Biochemist: This site on fungal 6,7-dimethyl-8-ribityllumazine synthase sets charged helical residues beside hydrophobic loop residues. How does a binder cover the greasy parts without stranding charges away from water? The starting point is a 76-residue minibinder.

The target sequence: MAVKGLGKIDQTYDGKHIKVGILHARWNSKIINALVDGAIKKLKELNVSEENIIVESIPGAYELPFGTKKMFEKYNVDVVIPIGCLIKGSTMHFEYICDAVSTQIMQLQFQLNKPIIFGVLTCLTEEQALERAGLLPGMHNHGEDWGACAVEMVLKWK

The starting binder: GESDAEFARRMVRQAMAEVREAMKNPDPKESAAEMRELERKYLSQAKSPRQRRAVRTVFDYAFDRMEDELGIDISQ

Modelled complex:
Amino acid sequence: MAVKGLGKIDQTYDGKHIKVGILHARWNSKIINALVDGAIKKLKELNVSEENIIVESIPGAYELPFGTKKMFEKYNVDVVIPIGCLIKGSTMHFEYICDAVSTQIMQLQFQLNKPIIFGVLTCLTEEQALERAGLLPGMHNHGEDWGACAVEMVLKWK
Amino acid sequence: GESDAEFARRMVRQAMAEVREAMKNPDPKESAAEMRELERKYLSQAKSPRQRRAVRTVFDYAFDRMEDELGIDISQ
């Protein structure tokens, strides 16, 4: 599934004082590491200090909602980007996990009154996942969009 | 001609189907050897540095998947 509904950042923001949590699954690590790198690259382009980017990992996408809550509690960050990659396969777990994670991440934002940038790819094929991670020729790394979105969501309302 | 992006999309689709078949082999050394032969095949089809890089990226991904599934280190 593409992240085509995410528009470009609406102005240049200075992320100098923003603290960002990145929480990523360890499953599908080649793809997820690329997405994490893309997000970090964009955060640094927007002047987020390296010491203000907190990175943690968890076993899989199912752990993302609880882990996101813990990132806010442990590190007092302004925003979290939970990153995962679910690729439809031969199991029944894909749709179940996608629904559970998506729903719980959305609800968590309102429970905490904090922005959470949905960095979970839900793909039908490996091709889609590799494309969205920018690992194929000419393809954009969607992690960069998440980095930009994180900065905007923290700063837009101030 | 086929663009680099068109090559990569086709190659990923074809290669992952063949990789799934190779992973059905219960002997992990034979499975890995089959995957290396597949990588050589797709490298021979690549006509640019970007196409070769795409092949290597896809097969690096495929080997990581195999190692995770088998619980072993079969890195090159």
């Amino acid at each position: 599934m593409a992240v085509k509904g995410l528009g470009k950042i609406d102005q240049t923001y200075d992320g100098k004082h923003i603290k960002v949590g990145i929480l990523h699954a360890r499953w599908n690590s080649k793809i997820i590491n690329a997405l994490v790198d893309g997000a970090i690259k964009k955060l640094k382009e927007l002047n987020v200090s390296e010491e203000n980017i907190i990175v943690e990992s968890i076993p899989g996408a199912y752990e993302l909602p609880f882990g996101t809550k813990k990132m806010f509690e442990k590190y007092n960050v302004d925003v979290v980007i939970p990153i995962g990659c679910l690729i439809k396969g031969s199991t029944m777990h894909f749709e179940y996990i996608c629904d559970a994670v998506s729903t719980q991440i959305m609800q968590l934002q309102f429970q905490l009154n904090k922005p959470i940038i949905f960095g979970v790819l839900t793909c039908l094929t490996e091709e889609q996942a590799l494309e969205r991670a920018g690992l194929l020729p000419g393809m954009h790394n969607h992690g960069e969009d998440w980095g930009a979105c994180a900065v905007e969501m923290v700063l837009k309302w101030k | 001609g086929e663009s680099d992006a068109e090559f990569a999309r086709r190659m990923v689709r074809q290669a992952m189907a063949e990789v799934r078949e190779a992973m059905k082999n219960p002997d992990p050394k034979e499975s890995a050897a089959e995957m290396r032969e597949l990588e050589r095949k797709y490298l021979s089809q690549a006509k640019s540095p970007r196409q070769r890089r795409a092949v290597r990226t896809v097969f690096d991904y495929a080997f990581d998947r195999m190692e995770d599934e088998l619980g072993i280190d079969i890195s090159q």

Structural biologist: Every structure and binding outcome we discuss is a computational prediction, not a measurement. Each round edits the incumbent, meaning the best binder so far, and is judged against it.

Biochemist: Is p.Met16Arg with p.Arg20His harmful or helpful to the complex?

Structural biologist: Very harmful, by prediction. In the starting binder's first helix, Met16 rests against target Glu126 and Arg20 forms a salt bridge to it. The variant has no reliable docking arrangement. Histidine is shorter than arginine and mostly neutral, so it may be a poor substitute in that bridge.

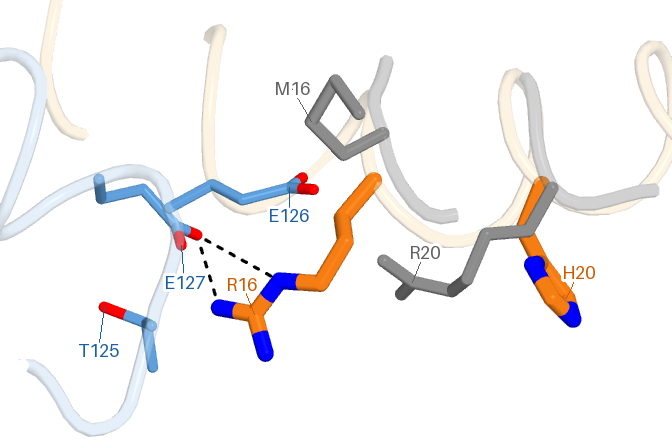
The p.Met16Arg and p.Arg20His edits near target Glu126 and Glu127, with old side chains gray, new ones orange and target residues blue. In every panel, a dashed line is a polar contact in that particular model; only those that persist from model to model count as bonds in the text.

Biochemist: Hypothetically, would p.Arg9Glu, p.Arg65Asn and p.Asp68Tyr make binding worse or better?

Structural biologist: Far worse, in the model. Binder Arg9 pairs with target Glu127 and Glu131, while binder Arg65 grazes target Asn28 and binder Asp68 meets target Trp27. The variant cannot be placed with confidence. An acid facing two glutamates suggests repulsion, though the other edits may contribute.

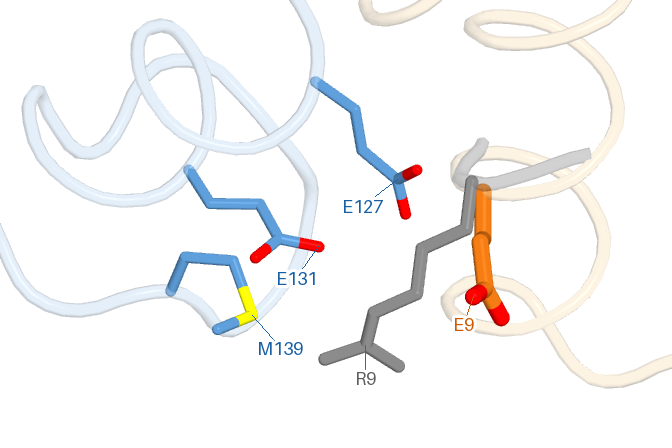
The p.Arg9Glu edit, overlaid on the incumbent's pose, near target Glu127, Glu131 and Met139.

Biochemist: Would p.Arg50Gln, p.Ala54Val and p.Tyr61Trp make the binder better?

Structural biologist: Probably not; it looks far worse. On the binder's third helix, Arg50 and Ala54 lie against target Pro137, and Tyr61 against target Ile31 and Glu126. No convincing complex emerges afterward. Enlarging two side chains that already touch the target may crowd this face.

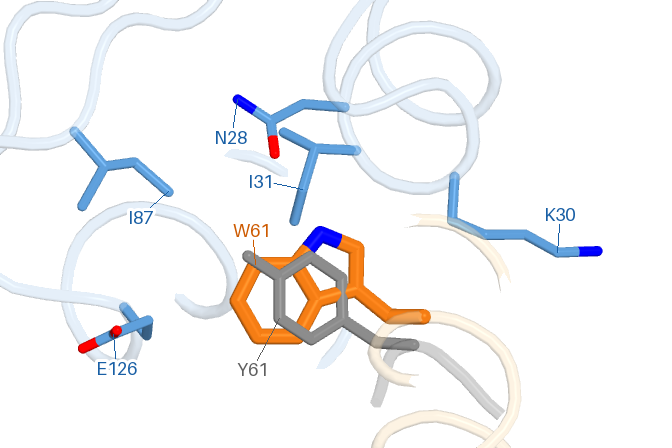
The p.Tyr61Trp edit among target Lys30, Ile31, Ile87 and Glu126.

Biochemist: Does p.Arg13Lys with p.Met16Tyr harm or help?

Structural biologist: It is predicted to harm. Binder Arg13 bridges to target Glu127, and binder Met16 contacts target Glu126, but the variant's placement is uncertain. Lysine keeps the charge with less reach, and tyrosine replaces a flexible chain with a rigid ring. Either could spoil the fit.

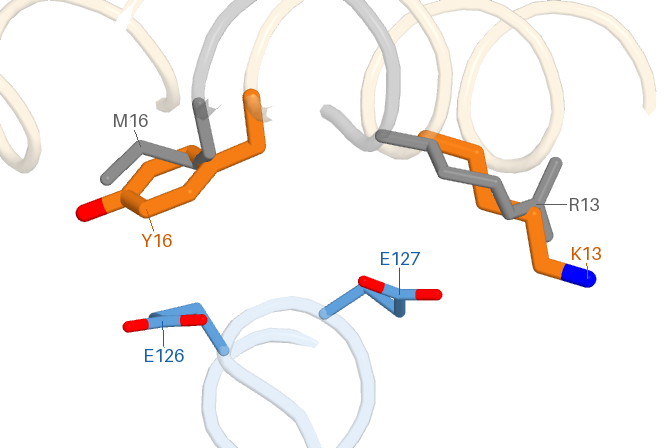
The p.Met16Tyr and p.Arg13Lys edits beside target Glu126 and Glu127.

Biochemist: Would you expect worse or better binding from p.Asp4Glu with p.Arg20Ser?

Structural biologist: Much worse, with no dependable bound structure. Binder Asp4 normally sits against target Pro137, and glutamate lengthens it while keeping its charge. Serine cannot reproduce binder Arg20's salt bridge to target Glu126, which is a plausible cause, though not an isolated one.

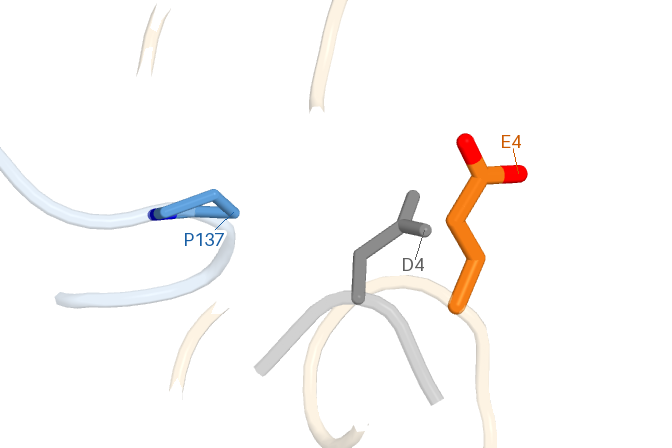
The p.Asp4Glu edit beside target Pro137.

Biochemist: Would p.Asp4Asn and p.Ala8Phe improve the binder?

Structural biologist: Probably not; the prediction is worse. Binder Asn4 loses steady contact with target Pro137. Where binder Ala8 fits against target Leu136 and Pro137, phenylalanine retains only the proline. Binder Tyr61 gains target Leu130, but apparently that does not compensate for reduced contact with the loop.

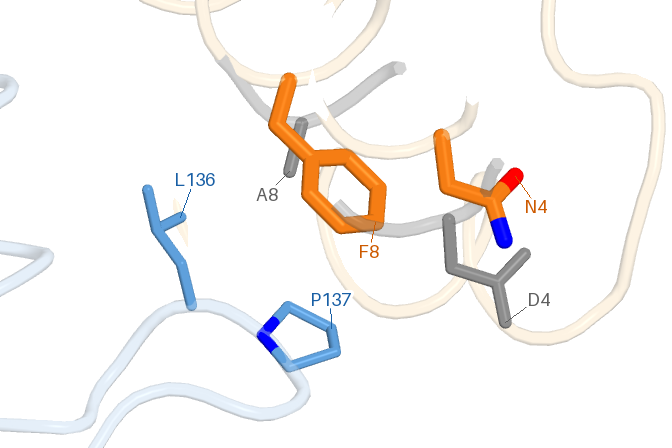
The p.Ala8Phe and p.Asp4Asn edits beside target Leu136 and Pro137.

Biochemist: Is p.Arg65Ala with p.Asp68Asn harmful or helpful?

Structural biologist: Harmful, as modelled. Binder residue 65 gives up its faint contact with target Asn28, and binder residue 68 now only skims target Trp27. The salt bridge from binder Asp64 to target Lys30 also disappears, suggesting that this end of the helix loosens.

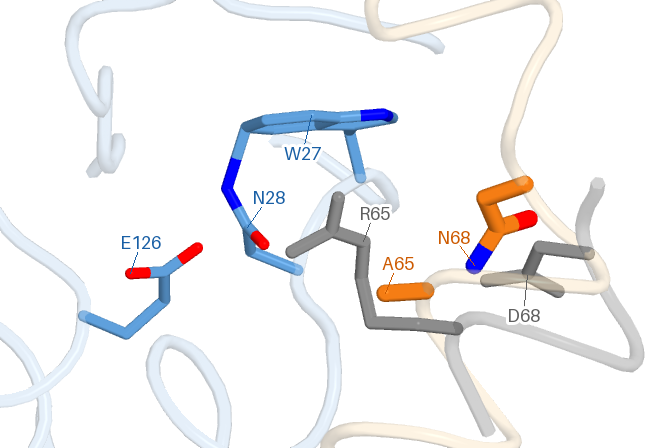
The p.Arg65Ala and p.Asp68Asn edits with target Trp27, Asn28 and Glu126.

Biochemist: Hypothetically, is binding worse or better with p.Arg13Ile, p.Tyr61Val and p.Arg65His?

Structural biologist: Worse, by prediction, and the docking is unresolved. Isoleucine cannot keep binder Arg13's bridge to target Glu127, and valine probably cannot span target Ile31 and Glu126 as tyrosine does. Binder Arg65 only brushes target Asn28 beforehand, but the three effects cannot be separated.

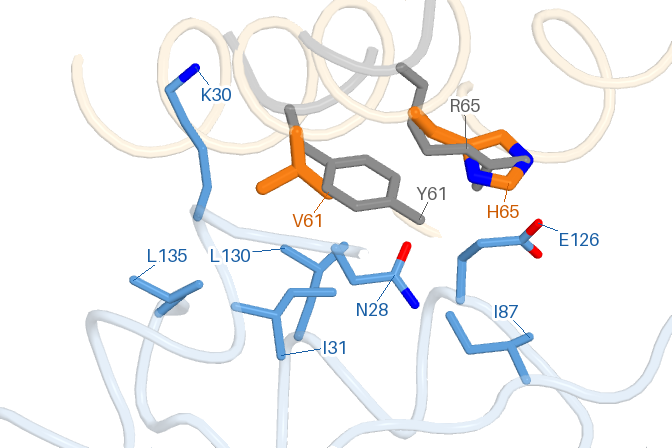
The p.Tyr61Val and p.Arg65His edits near target Asn28, Ile31, Glu126 and Leu130.

Biochemist: Would p.Asp4Trp and p.Arg50Trp make a better binder?

Structural biologist: Probably not; it looks much worse. Both original side chains contact target Pro137, and the variant finds no trustworthy placement. Aromatic rings often stack well on proline, but two tryptophans may be more than this space holds.

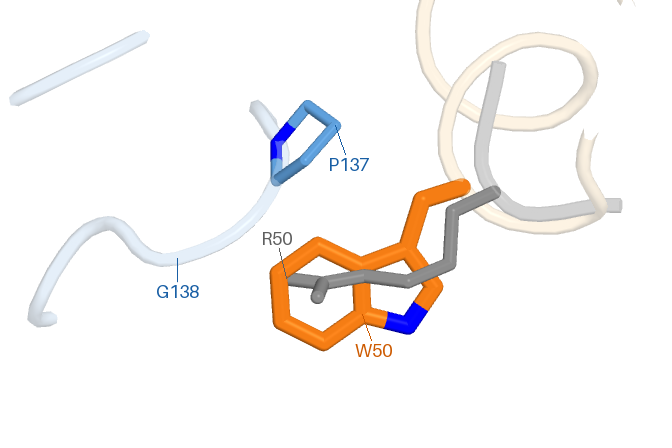
The p.Arg50Trp edit, overlaid on the incumbent's pose, beside target Pro137 and Gly138.

Biochemist: Do p.Ala5Phe and p.Val12Arg harm or help the complex?

Structural biologist: They harm it badly in the prediction, leaving no credible pose. Binder Ala5 hardly reaches target Pro137, whereas binder Val12 nestles among target Glu127, Leu130 and Leu136. Despite the nearby acid, forcing a long, charged arginine against two leucines is probably costly.

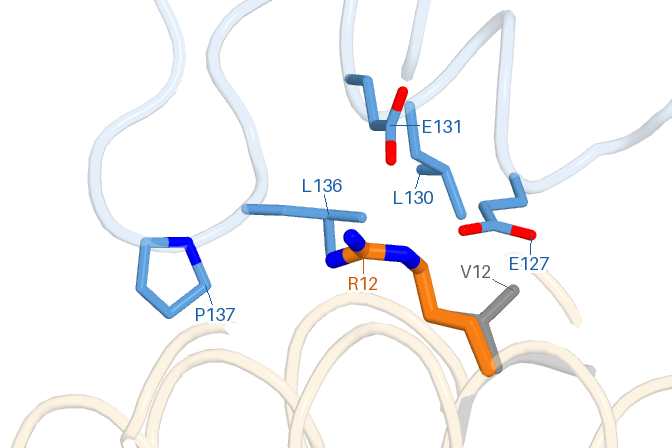
The p.Val12Arg edit, overlaid on the incumbent's pose, among target Glu127, Leu130 and Leu136.

Biochemist: Would p.Ala5Glu with p.Ala8Gly make binding worse or better?

Structural biologist: Better, as computed, and this becomes the incumbent. Binder Glu5 now lies against target Met139, while Gly8 only grazes target Leu136 and Pro137. Binder Met16 and Arg20 gain target Glu127, and binder Tyr61 hydrogen-bonds to target Glu126. In exchange, target Glu127 loses binder Arg9's packing and Arg13's bridge, and binder Val12 leaves target Leu130. Removing a methyl group may let the helix resettle, though either edit could be responsible.

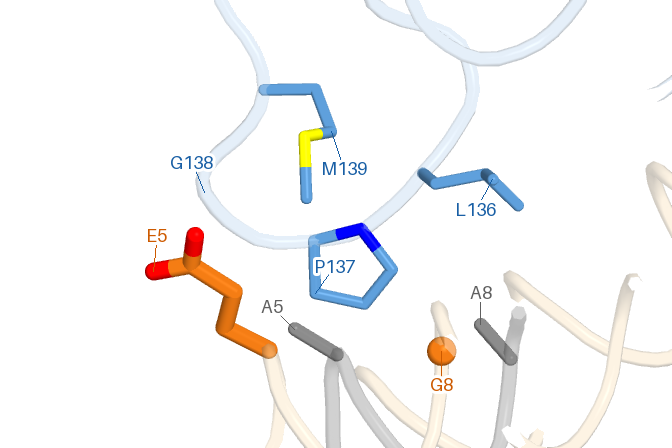
The p.Ala8Gly and p.Ala5Glu edits along target Leu136, Pro137, Gly138 and Met139.

Biochemist: Would p.Glu5Asn and p.Thr57Val improve on that?

Structural biologist: Probably not; it looks worse. Binder Asn5 trades packing against target Met139 for glancing contacts with target Pro137 and Gly138. Valine touches target Leu135 as threonine does, while binder Arg65 loses a contact with target Glu126. The lost packing may explain the decline.

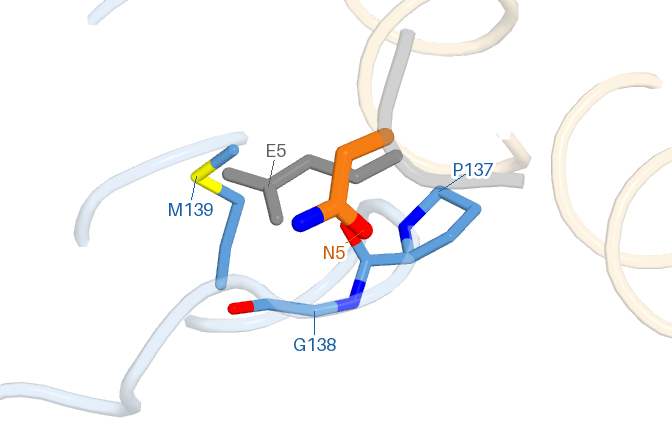
The p.Glu5Asn edit beside target Pro137, Gly138 and Met139.

Biochemist: Is p.Val12Leu with p.Arg50Gln harmful or helpful?

Structural biologist: Helpful, by prediction, and both carry forward. Binder Leu12 keeps valine's contacts with target Glu127 and Leu136 and adds target Glu131, while binder Gln50 largely withdraws from target Pro137. Leucine's extra reach plausibly fills the space better, although this round does not isolate it.

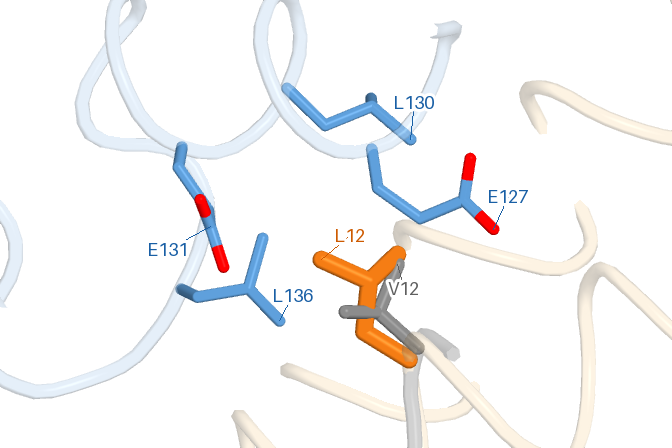
The p.Val12Leu edit among target Glu127, Leu130, Glu131 and Leu136.

Biochemist: Hypothetically, would p.Glu5Asn paired with p.Arg13Lys bind worse or better?

Structural biologist: Worse, in the model. Binder Asn5 hydrogen-bonds to the backbone of target Gly138 but gives up target Met139. Binder residue 13 only skims target Glu127 either way. Both rounds with this asparagine fare worse, hinting that glutamate suits the position better.

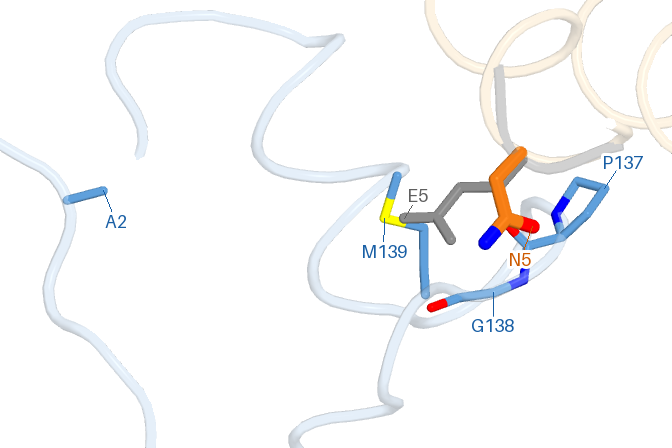
The p.Glu5Asn edit near target Ala2, Gly138 and Met139.

Biochemist: Would p.Glu5Pro and p.Tyr61Asp make the binder better?

Structural biologist: Probably not; it looks far worse, with no settled pose. The incumbent's Tyr61 covers target Ile31, Glu126 and Leu130 and hydrogen-bonds to that glutamate. Aspartate would remove the ring and bring like charges together. Proline may also distort the first helix where binder Glu5 meets target Met139.

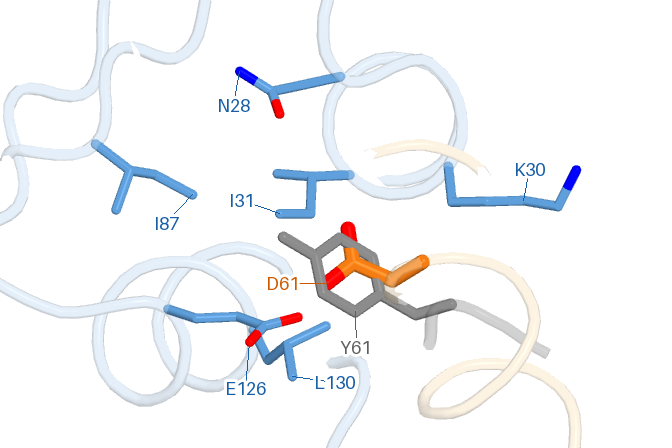
The p.Tyr61Asp edit among target Ile31, Glu126 and Leu130.

Biochemist: Are p.Gly8Tyr and p.Arg20Tyr harmful or helpful together?

Structural biologist: Very harmful, as predicted, and the binder's position becomes uncertain. Binder Gly8 lies just off target Leu136 and Pro137, where a ring may not fit. Replacing binder Arg20 also removes the charge that pairs with target Glu126 and Glu127.

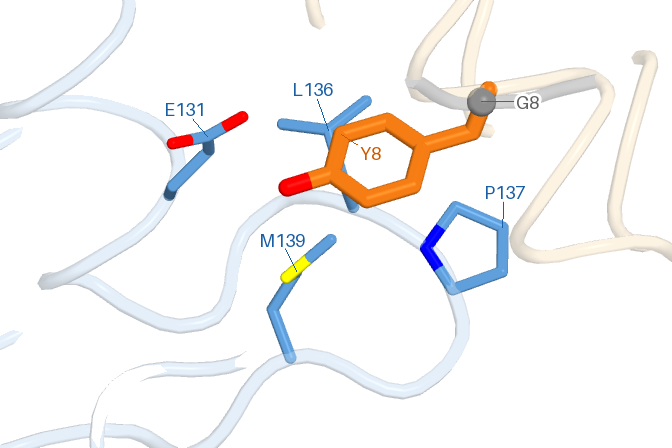
The p.Gly8Tyr edit, overlaid on the incumbent's pose, near target Leu136, Pro137 and Met139.

Biochemist: Would p.Arg9His, p.Met23Arg and p.Gln50Lys leave binding worse or better?

Structural biologist: Better, by prediction, so all three join the incumbent. Binder residue 9 exchanges packing against target Met1 and Met139 for a light touch on target Glu131, which gains a salt bridge from binder Arg13. Binder residue 23 still has no steady partner, residue 50 still grazes target Pro137, and binder Arg65 loses target Glu126. The new bridge may help, but these contacts do not clearly explain the gain.

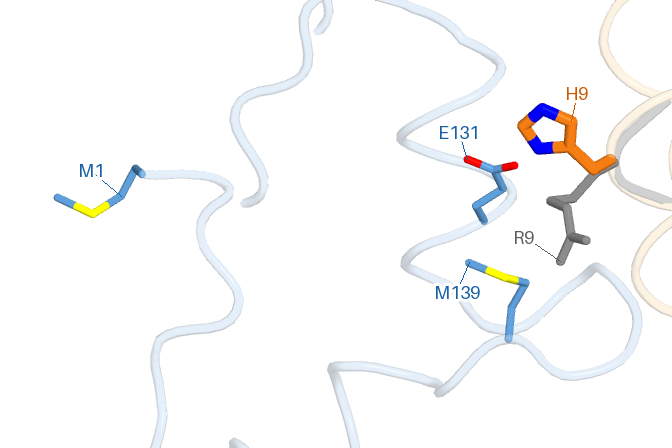
The p.Arg9His edit near target Met1, Glu131 and Met139.

Biochemist: Would p.Thr57Ala and p.Asp64Asn improve the binder?

Structural biologist: Probably, yes; the prediction improves and both are kept. Binder Asn64 loses aspartate's salt bridge to target Lys30 but stays against it, hydrogen-bonding to the backbone of target Ser29 and Lys30 and to the serine side chain. An amide can both donate and accept hydrogen bonds, which may suit this spot. Binder Ala57 retains target Leu135. Elsewhere, binder Leu12 gains target Leu130, binder Asp60 meets target Lys30, and binder Arg23 bridges to target Glu126.

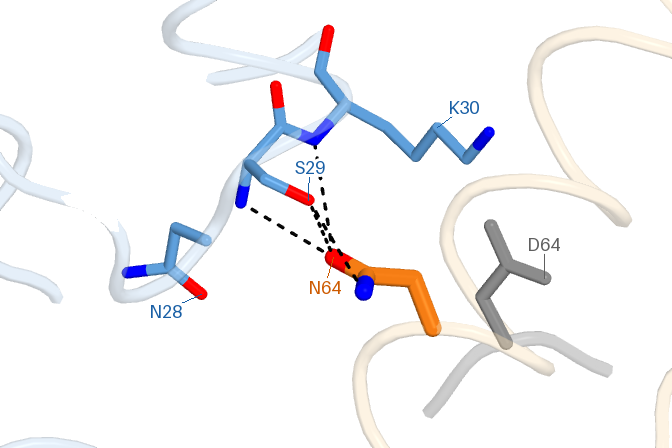
The p.Asp64Asn edit beside target Asn28, Ser29 and Lys30.

Biochemist: Is p.Leu12Ala with p.Val58Ala harmful or helpful?

Structural biologist: Severely harmful in the model, with no reliable complex. Binder Leu12 contacts target Glu127, Leu130, Glu131 and Leu136, and binder Val58 lightly touches the same leucines. Trimming both probably hollows out the hydrophobic center of the interface.

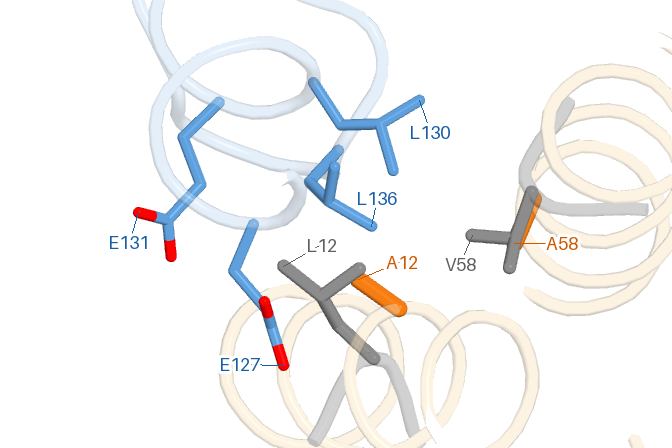
The p.Leu12Ala and p.Val58Ala edits, overlaid on the incumbent's pose, near target Leu130 and Leu136.

Biochemist: Which design is best overall?

Structural biologist: The incumbent carrying p.Ala5Glu, p.Ala8Gly, p.Arg9His, p.Val12Leu, p.Met23Arg, p.Arg50Lys, p.Thr57Ala and p.Asp64Asn. It is predicted to be far better than the start, with a confidently modelled interface.

Its sequence: GESDEEFGHRMLRQAMAEVREARKNPDPKESAAEMRELERKYLSQAKSPKQRRAVRAVFDYAFNRMEDELGIDISQ

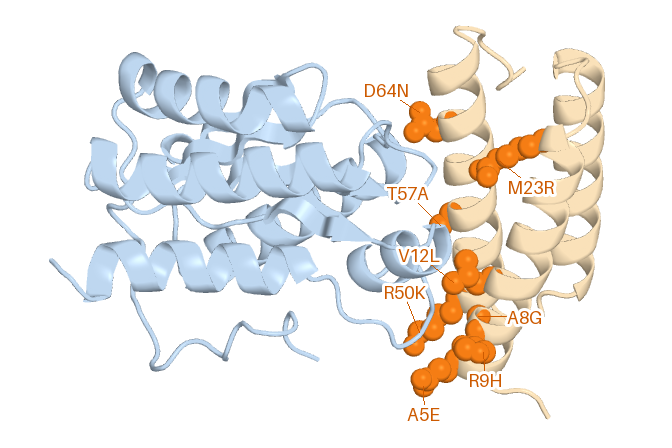
The final complex, with the target pale blue, the binder pale orange and side chains that differ from the start as orange spheres.

Biochemist: So what does this target want from a binder?

Structural biologist: The predictions favor a hydrophobic center with polar partners around it, although edits made in groups leave individual preferences as inferences. On the binder, leucine at 12 covers target Leu130 and Leu136, while tyrosine at 61 offers a ring to target Ile31 and Leu130 and a hydrogen bond to target Glu126. Binder arginines at 13, 20, 23 and 65 answer the target's Glu126, Glu127 and Glu131, with binder Met16 packed alongside.

Near the target's Leu135 to Pro137 loop, the predictions favor small binder residues at 8, 54 and 57, with aspartate at 4 and glutamate at 5. At the other edge, binder Asn64 satisfies the backbone of target Ser29 and Lys30, binder Asp68 hydrogen-bonds to the backbone of target Asn28, and binder Asp68 and Glu69 rest against target Trp27.

The changes to avoid, on these predictions, are bulky rings beside the target's proline, acids at binder positions 9 or 61, a charged or tiny residue at 12, and the loss of binder Arg20 or Tyr61.